The target is a bacterial (3R)-hydroxymyristoyl-[ACP] dehydratase.

Target sequence: MILFDFIINNEHPSLSGHFPDNPIVPGAIIVEKVIQGLSELETPKEVITLIAIKFIKPILPNQKVAVLCKNISPTLLSFECSVDGKVSVLGRLSIK

Starting minibinder sequence: MKRKRLIDRKEIPLPKKGGNRRIIEELKKSPHVVPPVYVDVKRKKEGNRRFIVIEYYLEEDENQ

Nothing here is measured in a lab: every structure and outcome is a computed prediction.

## Step 1: Asp40

What does D40I do in the binder's second strand?

It comes out ahead in the prediction and is kept. Both side chains only graze the target's Ile51 and Ala52, so contacts do not explain the gain. Isoleucine may simply suit a strand better than aspartate.

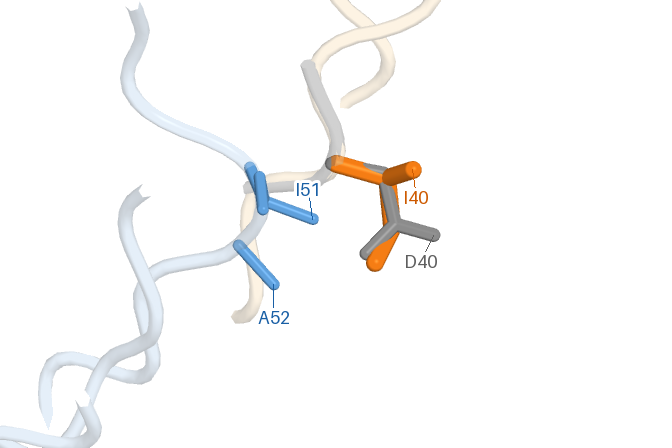
D40I beside target Ile51 and Ala52, with the old side chain gray, the new one orange and target residues blue. Here and below, any dashes link polar atoms that lie close in one sampled model; the text counts only contacts that most of the models share.

## Step 2: Ile23

How does I23Q fare in the binder's first helix?

The modelled interface deteriorates, so Ile23 stays. Isoleucine rests against target Leu50. Glutamine keeps that contact and adds hydrogen bonds to target Thr49 and the Leu50 backbone, while several contacts shift elsewhere. The new bonds may not repay the cost of taking a polar group out of water.

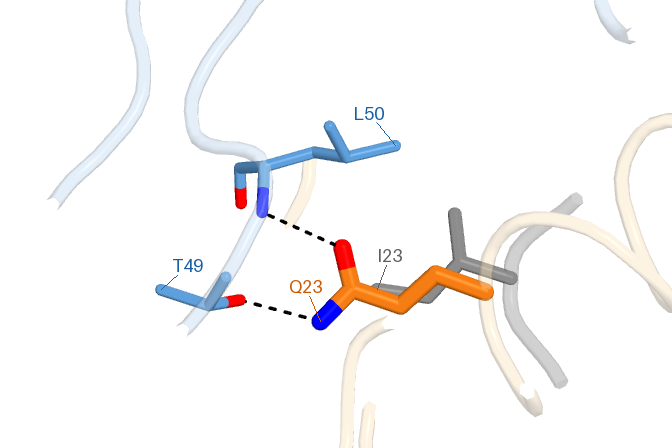
I23Q with target Thr49 and Leu50.

## Step 3: Ile24

What happens when I24K puts a positive charge in that helix?

The design falls far behind in the prediction and is dropped. Ile24 lies against target Glu32, a plausible partner for lysine, yet the binder can no longer be placed reliably. The position probably needs nonpolar packing despite the nearby acid.

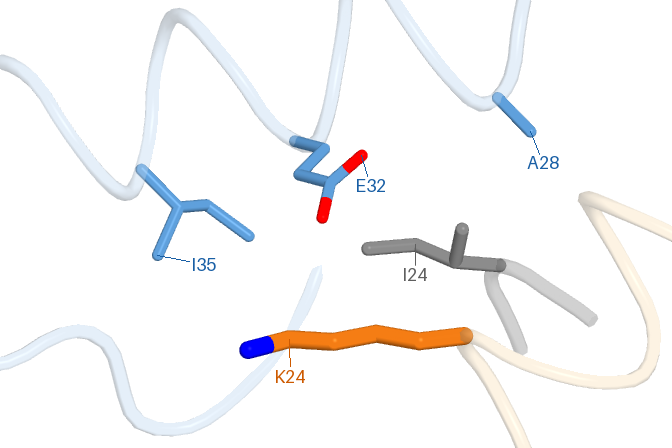
I24K with target Ala28, Glu32 and Ile35.

## Step 4: Ile23 and Ile24

What if I23V/I24F resizes both residues while keeping them nonpolar?

The pair comes out behind in the prediction, and both isoleucines remain. Val23 still touches target Leu50, and Phe24 reaches target Ala28 as well as Glu32. However, binder Lys28 loses its salt bridge to Glu32, and binder Val33 leaves target Phe55. The ring may displace the helix, though neither swap is tested alone.

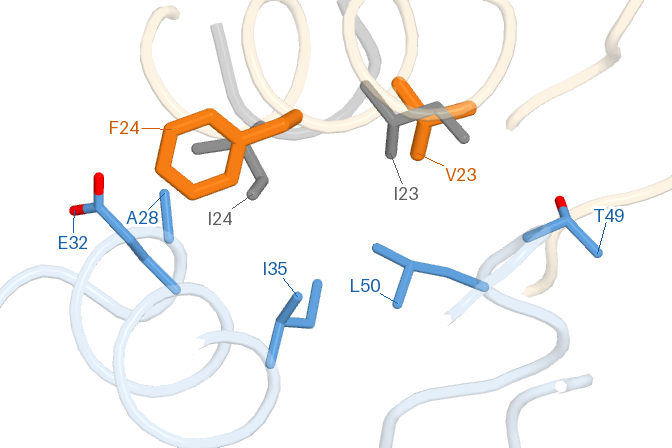
I23V/I24F with target Ala28, Glu32, Ile35, Thr49 and Leu50.

## Step 5: Ile40

Does it matter if I40E returns an acid to the binder's strand?

The prediction is essentially unchanged, and Ile40 stays. Glutamate, too, only brushes target Ile51 and Ala52. Aspartate's drawback therefore seems to be its poor fit to a strand more than its charge.

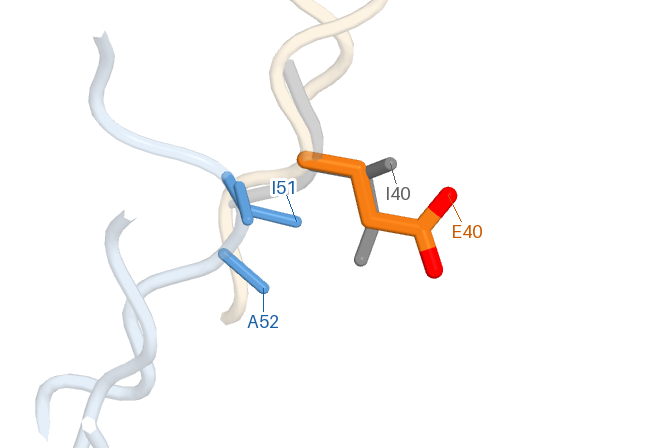
I40E with target Ile51 and Ala52.

## Step 6: Glu59

What follows when E59Q removes a charge from the binder's third strand?

The modelled interface holds level, so Glu59 is retained. Its salt bridge with target Lys54 gives way to simple packing, which suggests that this charge pair contributes little.

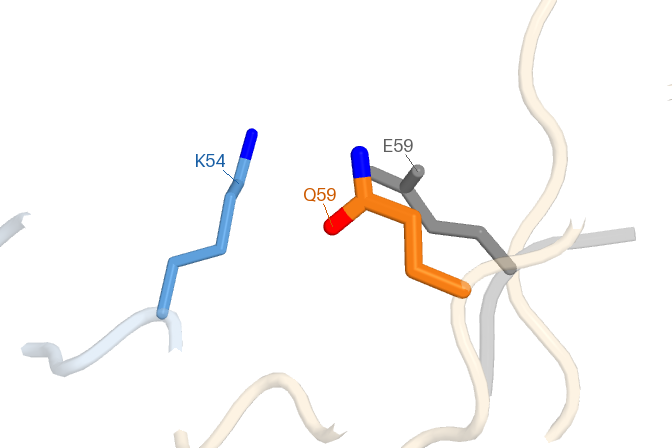
E59Q with target Lys54.

## Step 7: Leu27 and Val39

How does L27F/V39G, changing helix and strand together, compare with the best design so far?

The modelled interface deteriorates sharply, and neither swap is kept. Beforehand, Leu27 touches target Ala28, while Val39 pairs with the backbone of target Ile53 and packs against Ile53 and Phe55. Afterward, no dependable binding arrangement emerges. Glycine could loosen the strand, or phenylalanine could crowd the helix; the two effects cannot be separated.

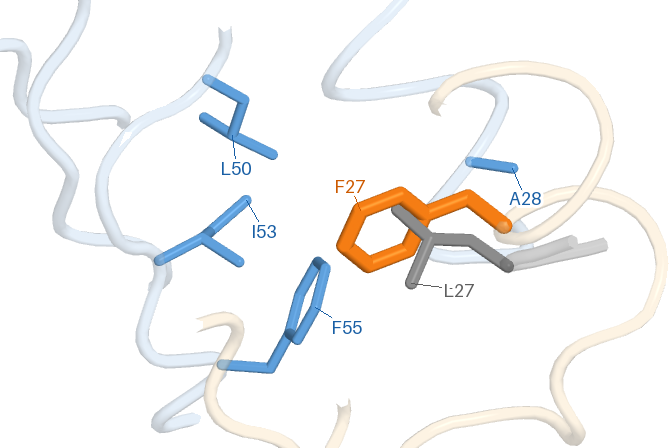
L27F with target Ala28, Leu50, Ile53 and Phe55.

## Step 8: Asn20 and Pro36

What comes of N20I/P36G?

The modelled interface improves, and both swaps carry forward. In the helix, Asn20 hydrogen-bonds to the target backbone at Val47, Ile48 and Leu50. Ile20 trades those bonds for packing against target Ile35, Val47, Thr49 and Leu50, a largely nonpolar patch.

In the strand, Pro36 hardly meets the target, whereas Gly36 forms a backbone hydrogen bond with target Phe55. Glycine has the flexibility and backbone NH that proline lacks. Either swap, or both, could account for the gain.

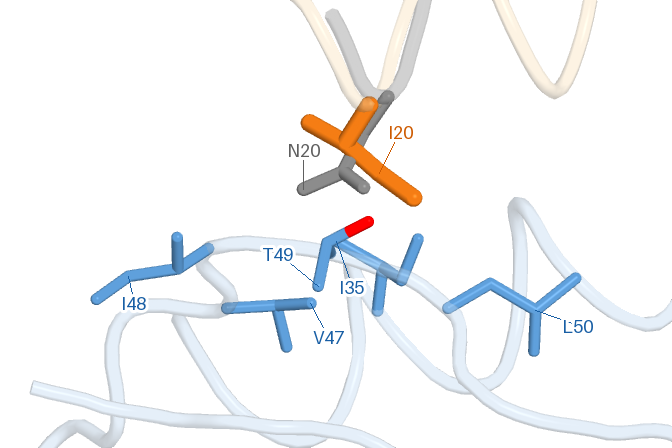
N20I with target Ile35, Val47, Ile48, Thr49 and Leu50.

## Step 9: Tyr38

How does the binder respond when Y38E replaces a ring in its strand with an acid?

It moves ahead in the prediction and becomes the best design so far. Tyrosine lies across target Ala52, Ile53 and Lys54, while glutamate touches only Lys54. Attraction to that positive lysine may outweigh the lost packing, although no salt bridge is modelled between them.

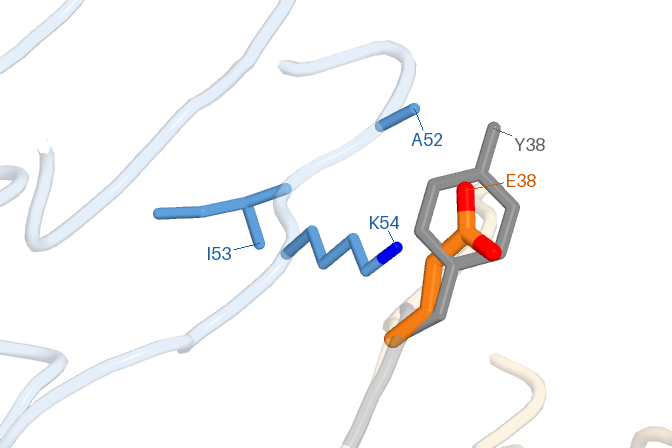
Y38E with target Ala52, Ile53 and Lys54.

## Step 10: Val33

What is the effect of V33L, which lengthens a side chain in the binder's loop?

The prediction is about even, and Val33 stays. Leucine keeps the contacts with target Gly27 and Phe55 and adds Ala28. Valine apparently covers this patch well enough already.

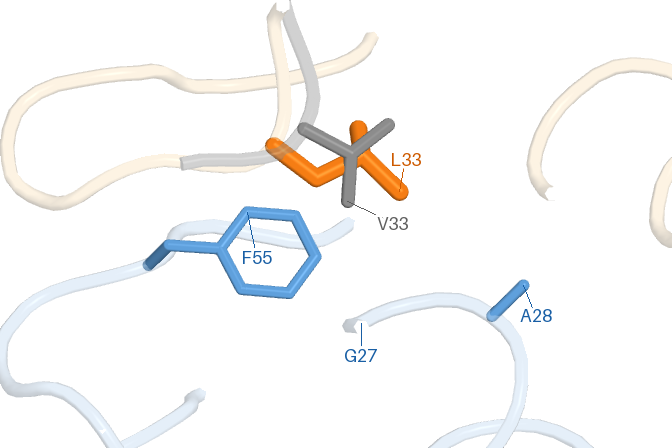
V33L with target Gly27, Ala28 and Phe55.

## Step 11: Pro35 and Val37

Where does P35I/V37K leave the design?

It lands far behind in the prediction and is discarded. Ile35 touches target Ile56 and Pro58, where proline touches Lys57 and Pro58, and Lys37 preserves the backbone bond to target Phe55. These small shifts hardly explain the drop. The loop may need proline's rigidity, or the new lysine may be repelled by target Lys54 and Lys57.

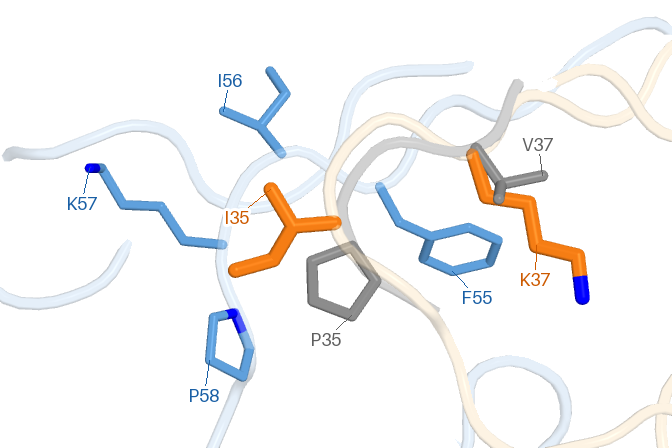
P35I/V37K with target Phe55, Ile56, Lys57 and Pro58.

## Step 12: Lys28 and Ile40

What does K28H/I40L change?

The modelled interface is no better or worse overall, so neither swap is adopted. His28 replaces the salt bridge to target Glu32 with a hydrogen bond and also touches target Ile29. Leu40 packs against target Ala52, which isoleucine only grazes. Both swaps may be neutral, or their effects may cancel.

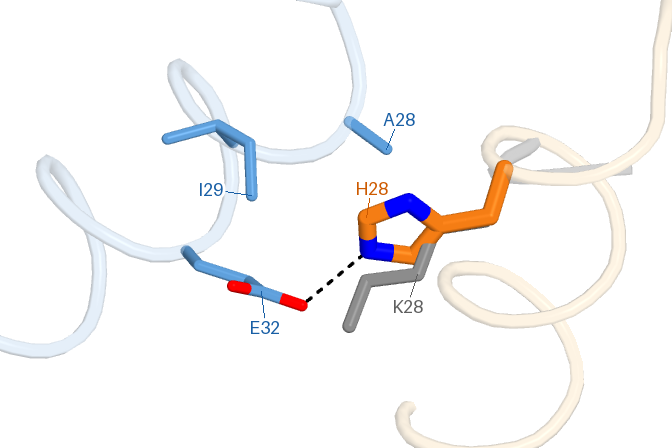
K28H with target Ala28, Ile29 and Glu32.

## Step 13: Ile24

And if I24V shortens this helix residue by one carbon?

The design draws level in the prediction, and Ile24 remains. Valine gives up target Val31 but still meets Glu32. Set beside the lysine result, this suggests that nonpolar character matters more here than that one contact.

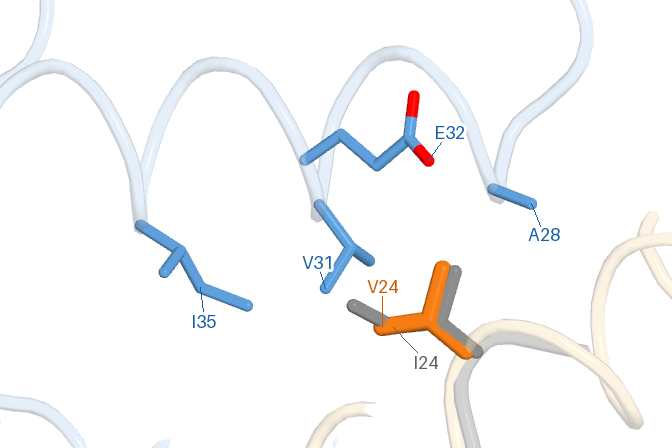
I24V with target Ala28, Val31, Glu32 and Ile35.

## Step 14: Lys28 and Val37

How does K28E/V37L, a charge reversal plus a larger strand residue, turn out?

The modelled interface deteriorates, and the pair is set aside. Glu28 puts a negative charge near target Glu32, where lysine makes a salt bridge. Leu37 keeps the backbone bond to target Phe55 and adds packing there, but several contacts vanish elsewhere. Repulsion is a plausible cause, though the swaps are not isolated.

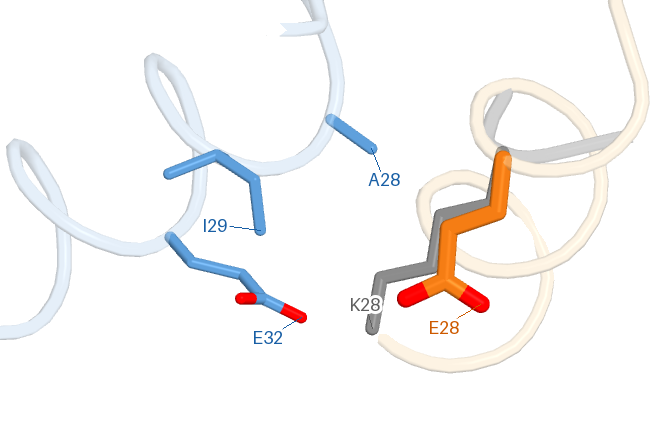
K28E with target Ala28, Ile29 and Glu32.

## Step 15: Pro35

What about P35Y alone in the binder's loop?

It comes out behind in the prediction, so proline stays. Both residues rest on target Lys57 and Pro58, leaving no lost contact to blame. Proline may help by holding the loop in shape.

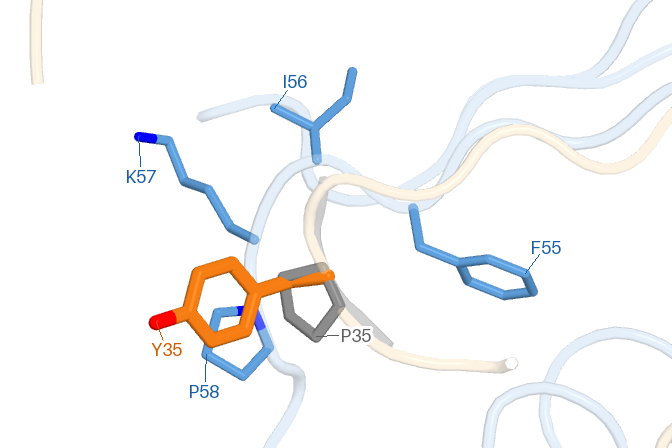
P35Y with target Phe55, Ile56, Lys57 and Pro58.

## Step 16: Gly19 and Ile20

What happens when G19E/I20W enlarges two neighbors in the binder's helix?

The modelled interface improves, and both swaps are kept. Gly19 has no consistent partner, whereas Glu19 touches and hydrogen-bonds to target Thr49. Trp20 gives up isoleucine's contacts with target Thr49 and Leu50, but packs against Ile35, Val47 and Ile48 and hydrogen-bonds to the backbone of the last two. Binder Ile24 also reaches target Leu50, and binder Val39 regains target Phe55. Combining packing with hydrogen bonds may suit this patch, though neither swap can take sole credit.

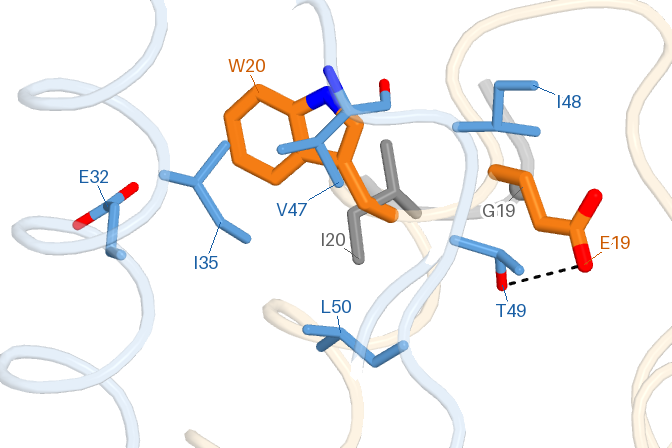
G19E/I20W with target Glu32, Ile35, Val47, Ile48, Thr49 and Leu50.

## The resulting design

The best design overall carries G19E/N20W/P36G/Y38E/D40I. It comes out far ahead of the start in the prediction, with a confidently modelled interface.

Final sequence: MKRKRLIDRKEIPLPKKGEWRRIIEELKKSPHVVPGVEVIVKRKKEGNRRFIVIEYYLEEDENQ

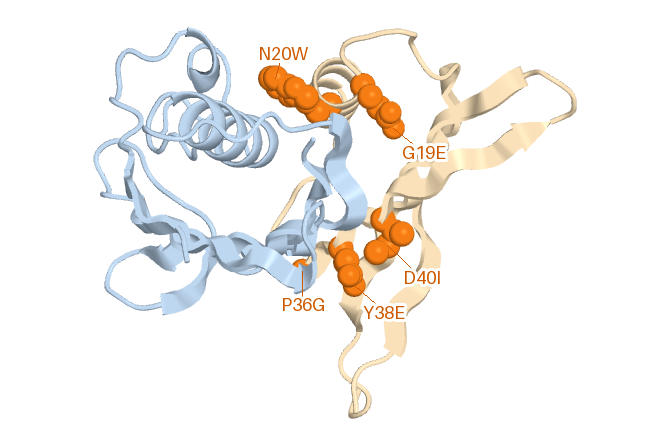
The final complex, with the target pale blue, the binder pale orange and side chains that differ from the start as orange spheres.

## What does this target want from a binder?

The predictions favor a binder strand whose backbone pairs with target Ile51, Ile53 and Phe55, here through Gly36, Val37, Val39 and Val41. Along it, they prefer glutamate to tyrosine at 38, beside target Lys54, and isoleucine or glutamate to aspartate at 40. In the preceding loop, they favor proline at 35 and accept valine or leucine at 33.

In the binder's helix, they favor Glu19 together with Trp20, facing target Ile35 and Val47 through Thr49. The best design also keeps aliphatic side chains at 23, 24 and 27, and a positive partner for target Glu32 at 28.

The predictions argue against glutamine at binder position 23, tyrosine at 35 and especially lysine at 24. They also disfavor I23V/I24F and K28E/V37L, and more strongly L27F/V39G and P35I/V37K, each judged only as a pair.